Editing a nanobody against a nucleotide kinase

The target was a nucleotide kinase, with the sequence: MTDLVNHPQHYAEHYDHEVIELTQHLSFCLGNAVKYILRAPFKGTELLDLQKAEWYVRRMVDEFSADECRAQVIARRGNFSSILCSFRNALVTELVLACGRGDKTSLNAVLSDLRENINRRK

The starting nanobody, numbered sequentially along its chain, was: QVQLAESGGGLVQPGGSLRLSCSASGGNIDRFMMGWYRQAPGKQRELVASIISAYIQFTNYADSVKGRFTISRDNVEKRVYLEMNNLKPEDTAVYYCNAVRFSEEYWGQGTQVTVSS

Here is the predicted structure of the unmutated complex.
Amino acid sequence: MTDLVNHPQHYAEHYDHEVIELTQHLSFCLGNAVKYILRAPFKGTELLDLQKAEWYVRRMVDEFSADECRAQVIARRGNFSSILCSFRNALVTELVLACGRGDKTSLNAVLSDLRENINRRK
Amino acid sequence: QVQLAESGGGLVQPGGSLRLSCSASGGNIDRFMMGWYRQAPGKQRELVASIISAYIQFTNYADSVKGRFTISRDNVEKRVYLEMNNLKPEDTAVYYCNAVRFSEEYWGQGTQVTVSS
Repeated sequence: MTDLVNHPQHYAEHYDHEVIELTQHLSFCLGNAVKYILRAPFKGTELLDLQKAEWYVRRMVDEFSADECRAQVIARRGNFSSILCSFRNALVTELVLACGRGDKTSLNAVLSDLRENINRRK
Repeated sequence: QVQLAESGGGLVQPGGSLRLSCSASGGNIDRFMMGWYRQAPGKQRELVASIISAYIQFTNYADSVKGRFTISRDNVEKRVYLEMNNLKPEDTAVYYCNAVRFSEEYWGQGTQVTVSS
């Protein structure tokens, strides 16, 4: 028997935090994109989940100003960066940072990286 | 396949310094999020530091090492470093290099750091 709360020896199989601990600080589009990316490896519908995430990221690229992207990161507690990094997901980390900084150029680059990820799975 | 190898561990007195190195081979790590983790006997593996330097530049540190440890990377040499200063007995652990991109995740074998007088 394993105690999953006290026995996280291999990060590849677990997240140390629940996804809600991150997404509660994100607004609708960014929160959904992050949720789908983090869900994808574990649901058996990986391609579909990444495609749903891509839809939300593209929405922010196409329809949001820099200020509206910044607004997708609602509040940051002192452990926000630690929680963000605990998911060990470069795409999620870059996405959240690009949005929070209002960096539309980086956000567009993240969209391209996500599309590359999707294309590897087709 | 990326392969990671740590080096630079050893025995050091409290207040001393060490520089850990993680070399990558068999692939390009430029687009990976790189990290250092540590595990002390009887404790869970914990994040020490992370670095992204692809589209956006970002470093993150565990509270217990902020101001004392610095993560950096050299994409030309395919290396990631952890400069550890003002070392304390509580920093004693096996230190692991980690690389993550998409669904790919790689770990090194670990290098022992022991801080003892």

Nothing was measured in a laboratory, and all structures and effects on binding are computed predictions.

The first step combined Y55F in CDR2 with F102K in CDR3, and was predicted to bind far worse than the starting design, which remained the template. Binder Tyr55 had hydrogen-bonded to target Ser106 through a backbone contact and rested on Ala109 and Asp113, while binder Phe102 had lain against target Asp113, Asn117 and Arg120. The variant could not be placed reliably. A lysine near Arg120 may have been repelled, but the two edits could not be judged separately.

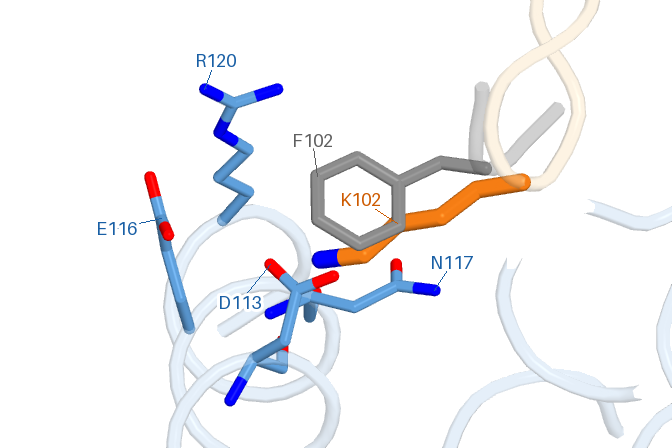
F102K is overlaid on the earlier pose near target Asp113, Asn117 and Arg120, with the old side chain gray, the new one orange and target residues blue. Throughout, dashed lines are the polar contacts of just the one model drawn; only those that persist from model to model count as bonds in the text.

With I56L and F58Y, both in CDR2, the modelled interaction became much weaker. Binder Ile56 had packed against target Glu94, Leu97 and Ala98, and binder Phe58 against Cys85, Thr93 and Leu97. Moving a branch point and adding a hydroxyl are small changes, yet no dependable pose remained, suggesting a close fit on this largely nonpolar helical surface.

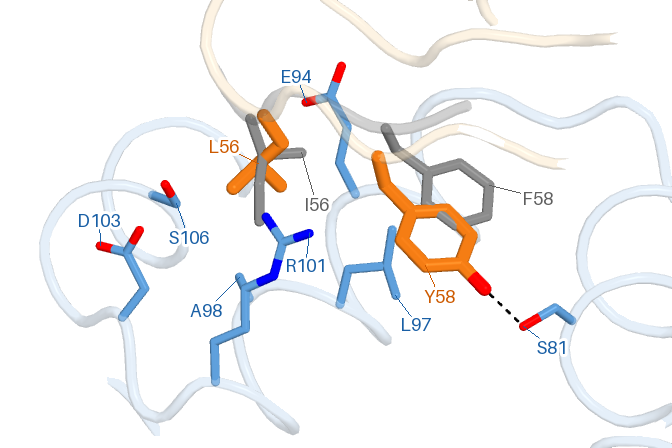
I56L and F58Y are shown with target Ser81, Glu94, Leu97 and Ala98.

Y55N on its own was predicted to bind better and became the template. Binder Asn55 kept the contacts with target Ser106 and Ala109, packed against Glu94, and formed hydrogen bonds with Glu94 and Asp113. A small amide can donate hydrogen bonds to carboxylates, which probably suited this acidic spot better than a bulky ring. Elsewhere, binder Phe102 reached target Glu116, and framework Trp107 met target Arg88.

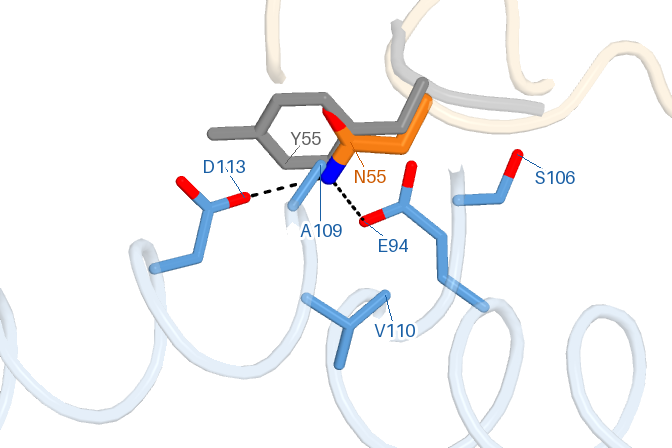
Y55N is shown among target Glu94, Ser106, Ala109 and Asp113.

The next edit, F58E, was computed to be highly unfavorable. It replaced the binder's ring on target Cys85, Thr93 and Leu97 with a carboxylate, and the model found no convincing complex. Losing nonpolar surface and putting a charge in its place were both likely costs.

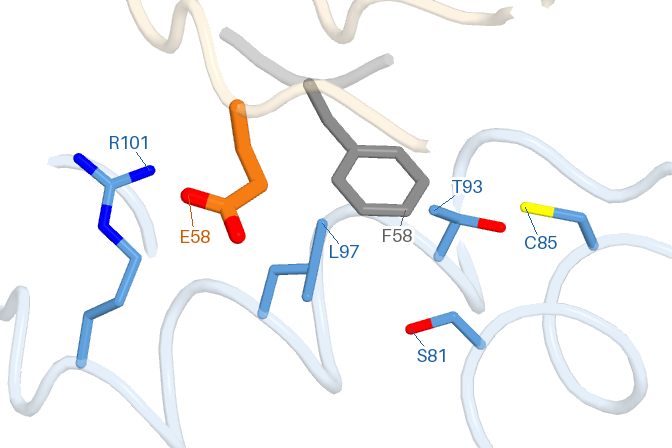
F58E is shown beside target Cys85, Thr93 and Leu97.

A step joining N55Y with the CDR3 edits F102H and E104D underperformed the template in silico. The restored binder Tyr55 kept its contacts with target Ser106 and Ala109 but lacked the asparagine's hydrogen bonds to Glu94 and Asp113. Binder His102 exchanged some of the phenylalanine's packing for hydrogen bonds to target Asp113 and Arg120, and binder Asp104 preserved the salt bridge to Arg120. Undoing Y55N was the likeliest cause, leaving the value of the other edits open.

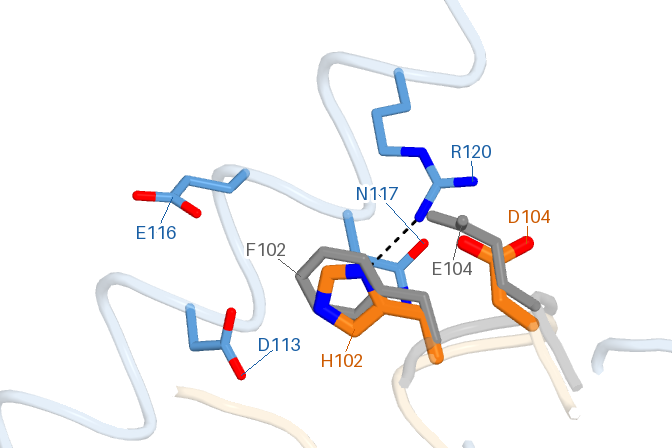
F102H and E104D are shown with target Asp113, Glu116, Asn117 and Arg120.

Pairing A54T with F58L in CDR2 made the modelled interaction far weaker, with no trustworthy pose. Binder Ala54 had only grazed target Glu94, whereas Phe58 had covered Cys85, Thr93 and Leu97. The lost ring was the stronger suspect, although the larger, branched threonine could also have interfered.

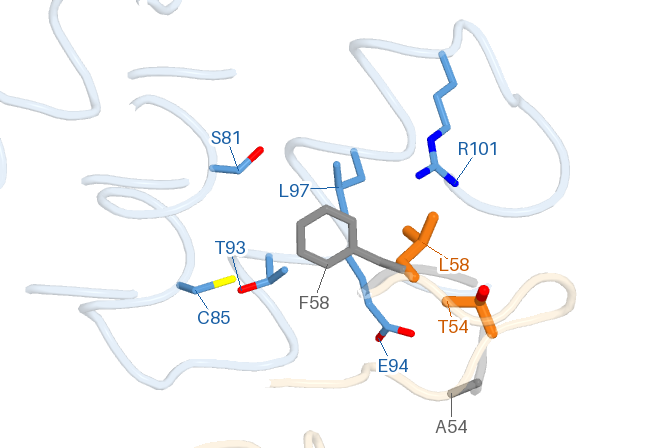
A54T and F58L are laid onto the earlier pose near target Cys85, Thr93, Glu94 and Leu97.

R31N, in CDR1, was predicted to bind much worse. Binder Arg31 had formed a salt bridge with target Asp113, while the shorter, neutral asparagine merely brushed Ala90. The nanobody shifted, and its Phe102 left target Asp113, Glu116 and Arg120 and picked up Leu91. The salt bridge therefore seemed to help hold the neighboring CDR3 in position.

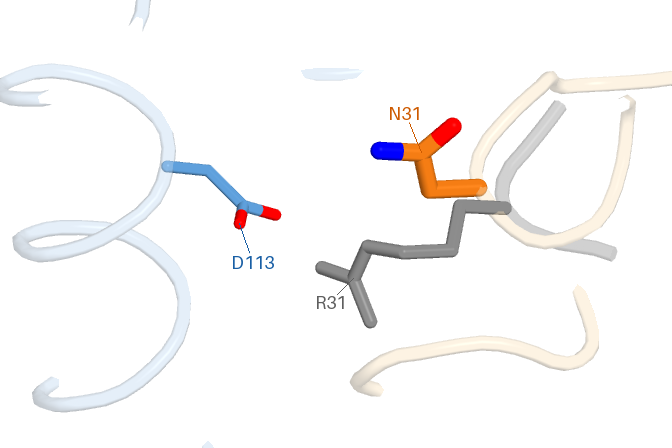
R31N is shown with target Asp113.

Together, R31H, S50Q in CDR2 and V100Y in CDR3 were computed to be strongly unfavorable. Histidine, short and mostly uncharged, was a poor substitute in principle for the arginine that paired with target Asp113. The other edits added bulk where binder Ser50 had skimmed target Cys85 and binder Val100 had leaned on Arg88. Any of these could have accounted for the lack of a reliable pose.

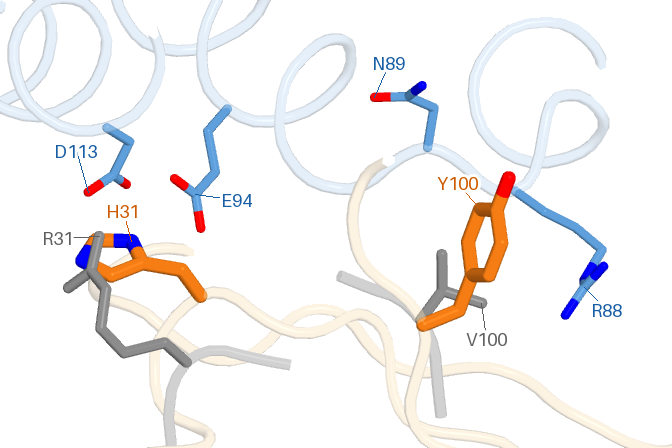
R31H and V100Y are shown with target Arg88, Asn89, Glu94 and Asp113.

F58L alone fell far short of the template in silico, and its placement was again uncertain. This showed that the edit was damaging without A54T. Since leucine is also hydrophobic, the surface formed by target Cys85, Thr93 and Leu97 apparently needed the size or flat shape of the binder's phenyl ring.

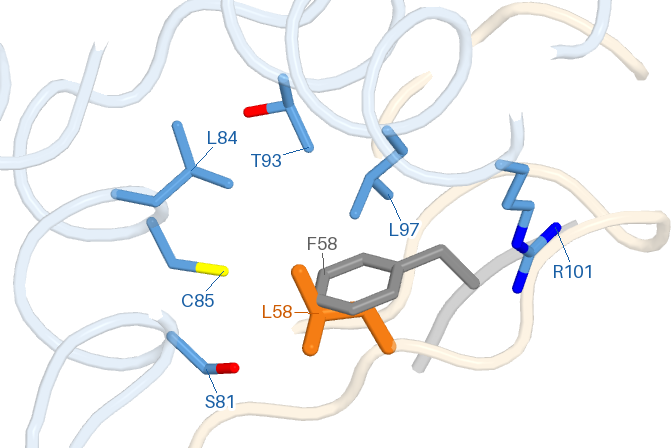
F58L is shown against target Ser81, Cys85, Thr93 and Leu97.

When R31E accompanied F58L, predicted binding was also far worse, and no credible complex emerged. Binder Glu31 put a negative charge where arginine had paired with target Asp113, which would be expected to repel. F58L had already had this effect by itself, however, so the step said little about the charge reversal.

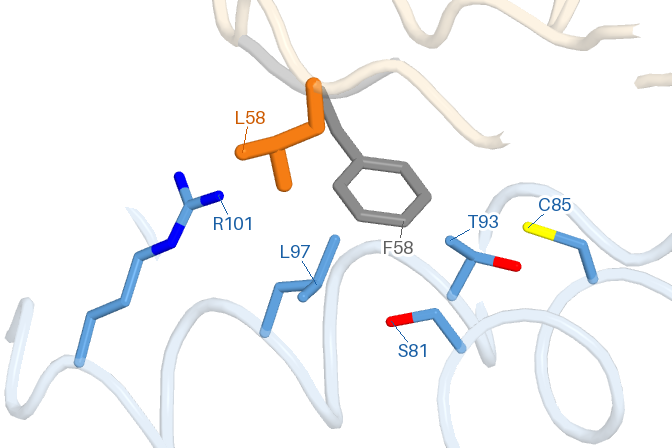
F58L is superposed on the earlier pose beside target Cys85, Thr93 and Leu97.

The modelled interaction grew weaker with I52L and N55Y in CDR2 plus S103N in CDR3. Binder Leu52 still packed on target Thr93 and Glu94, but the pose moved. Binder Tyr55 made only a glancing contact with target Ser106, and binder Asn103 lost the serine's hydrogen bond to Arg121. The result fitted a preference for asparagine at position 55, though the other edits may have contributed.

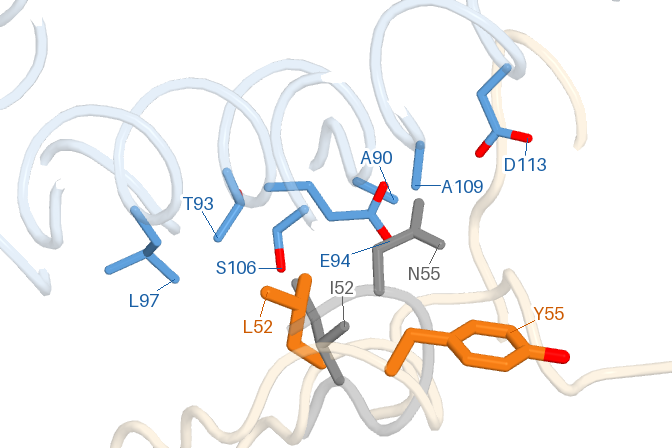
I52L and N55Y are shown with target Thr93, Glu94, Ser106 and Asp113.

M33L in CDR1, with F102H and E105D in CDR3, outperformed the template in silico, and all three were carried forward. Binder Leu33 stayed on target Arg88 and Ala90 but lost the methionine's contact with Thr93. Binder His102 gave up the phenylalanine's broad packing, staying against target Asn117 and hydrogen-bonding to it, while binder Asp105 kept the salt bridge to Arg88. In CDR2, Ile52 moved from target Thr93 to Ala90, and Ile56 gained a backbone hydrogen bond with Glu94. Shorter side chains may have let the loops settle, but the contacts did not single out a cause.

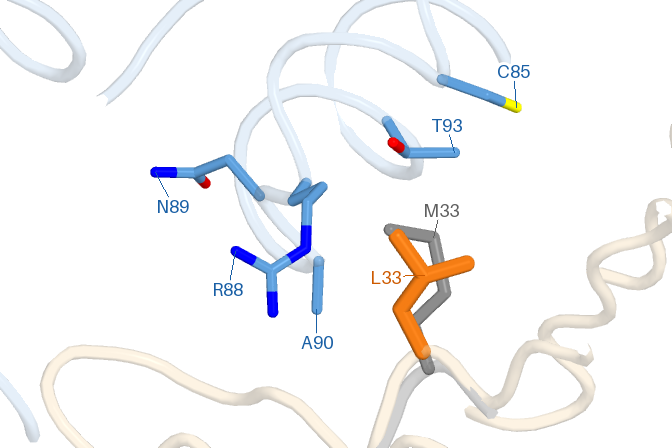
M33L is shown with target Cys85, Arg88, Ala90 and Thr93.

The single edit I52T was predicted to bind worse. Binder Ile52 had packed on target Ala90 and Glu94, and the smaller, more polar threonine sat on Thr93 and Glu94. Binder Ser53 gained hydrogen bonds to Glu94, but Asn55 lost its hold on that residue. The isoleucine may have helped shape CDR2 so that Asn55 could reach it.

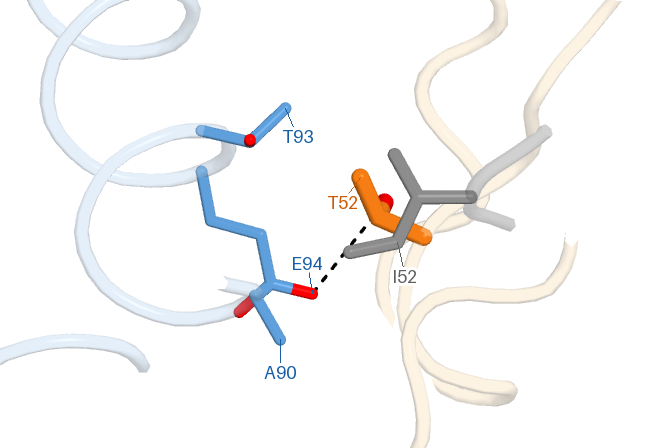
I52T is shown next to target Ala90, Thr93 and Glu94.

A step with L33P, N55H and D105P was computed to be very unfavorable and yielded no dependable pose. It replaced the binder's leucine on target Arg88 and Ala90, the amide bonded to Glu94, and the carboxylate paired with Arg88. Proline also restricts the backbone and cannot donate a backbone hydrogen bond, so the loops may have been distorted. No one edit could be blamed.

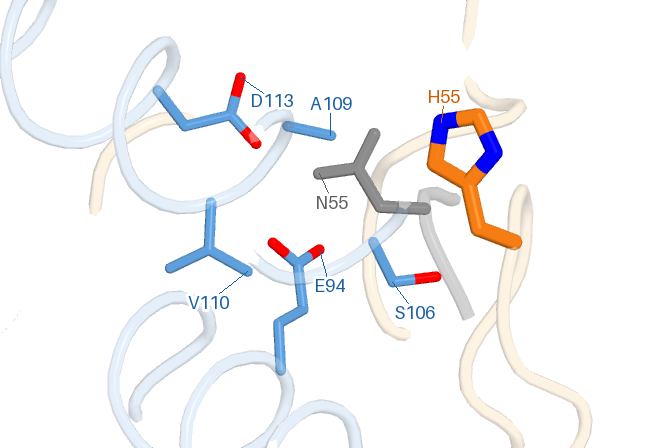
N55H is shown with target Glu94, Ser106, Ala109 and Asp113.

With V100G and E104D in CDR3, the modelled interaction became much stronger, and this variant became the template. Binder Val100 had packed on target Arg88, whereas Gly100 formed a hydrogen bond from main chain to main chain with Ala90. The acid at binder position 104 stayed peripheral, grazing target Arg120 before and Arg88 afterwards. Binder Leu33 spread onto target Cys85, Asn89 and Thr93, while CDR2 lost backbone hydrogen bonds to target Ser106 and Arg101. Glycine's small size and flexibility probably allowed a closer approach, although neither edit was tested alone.

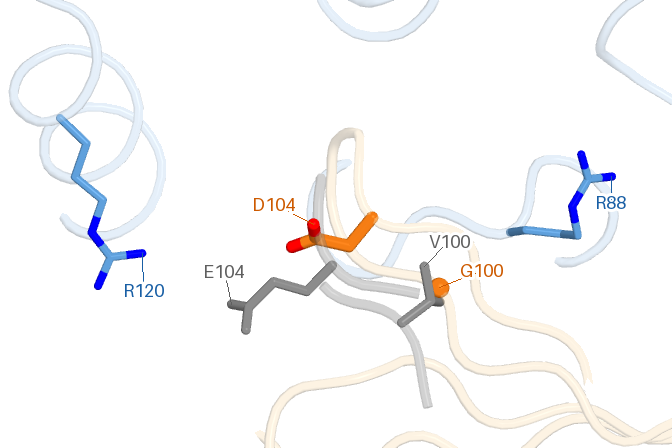
V100G and E104D are shown with target Arg88 and Arg120.

The combination of I56Y, F58Y and D104G was predicted to bind far worse and could not be positioned with confidence. Binder Asp104 had made little contact, but Ile56 had nestled among target Glu94, Leu97, Ala98 and Ser106, and Phe58 had covered Ser81, Cys85 and Leu97. Two tyrosines may have crowded this surface. As in the earlier pairing, the effects at positions 56 and 58 could not be separated.

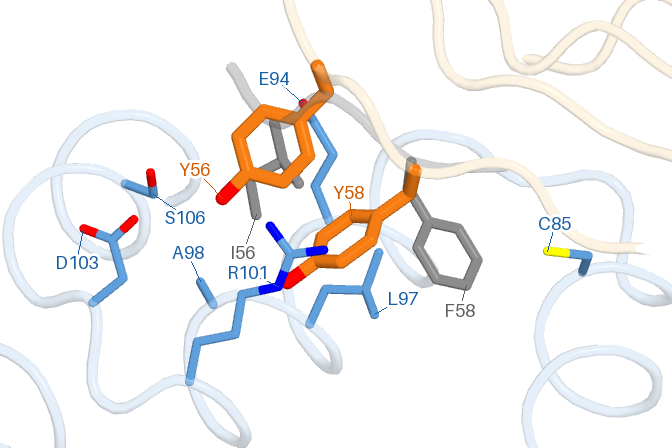
I56Y and F58Y are laid onto the earlier pose near target Cys85, Glu94, Leu97 and Ala98.

The best design overall carried M33L, Y55N, V100G, F102H, E104D and E105D. It was predicted to bind far better than the start, with a confidently modelled interface. Its CDR3 lay differently, with His102 against target Ile37, Pro41 and Leu50 and hydrogen-bonded to Glu46.

Its sequence was: QVQLAESGGGLVQPGGSLRLSCSASGGNIDRFLMGWYRQAPGKQRELVASIISANIQFTNYADSVKGRFTISRDNVEKRVYLEMNNLKPEDTAVYYCNAGRHSDDYWGQGTQVTVSS

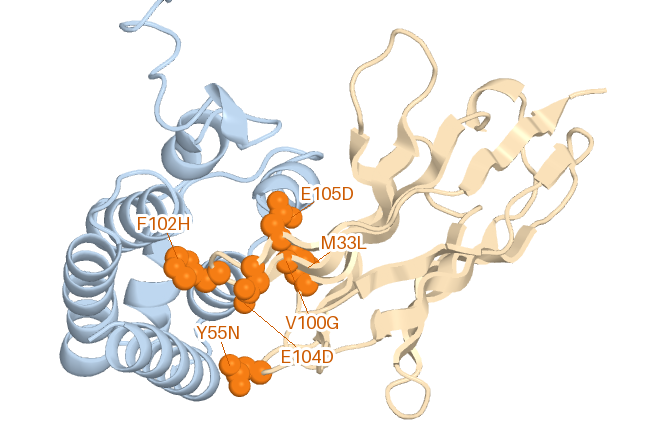
The whole final complex is shown with the target pale blue, the binder pale orange and the side chains that differ from the start as orange spheres.

The predictions favored a binder that covered the target's helical surface around Cys85 and Leu97 with Phe58, supported by Ile56, with Ile52 on Ala90 and Glu94. The target's acidic residues were best met by a long positive side chain, Arg31, at Asp113 and a small amide, Asn55, between Glu94 and Asp113. Target Arg88, in a loop, took a salt bridge from binder Asp105 and packing from Leu33, Tyr37 and Trp107. Glycine at binder position 100 and histidine at 102 belonged to the favored design, but arrived alongside other edits.

The clearest things to avoid, according to the predictions, were leucine or a negative charge at binder position 58, loss of the arginine at 31, threonine at 52 and tyrosine at 55. Prolines at 33 and 105 and added bulk at 50, 56 and 100 were also disfavored, though only in combinations.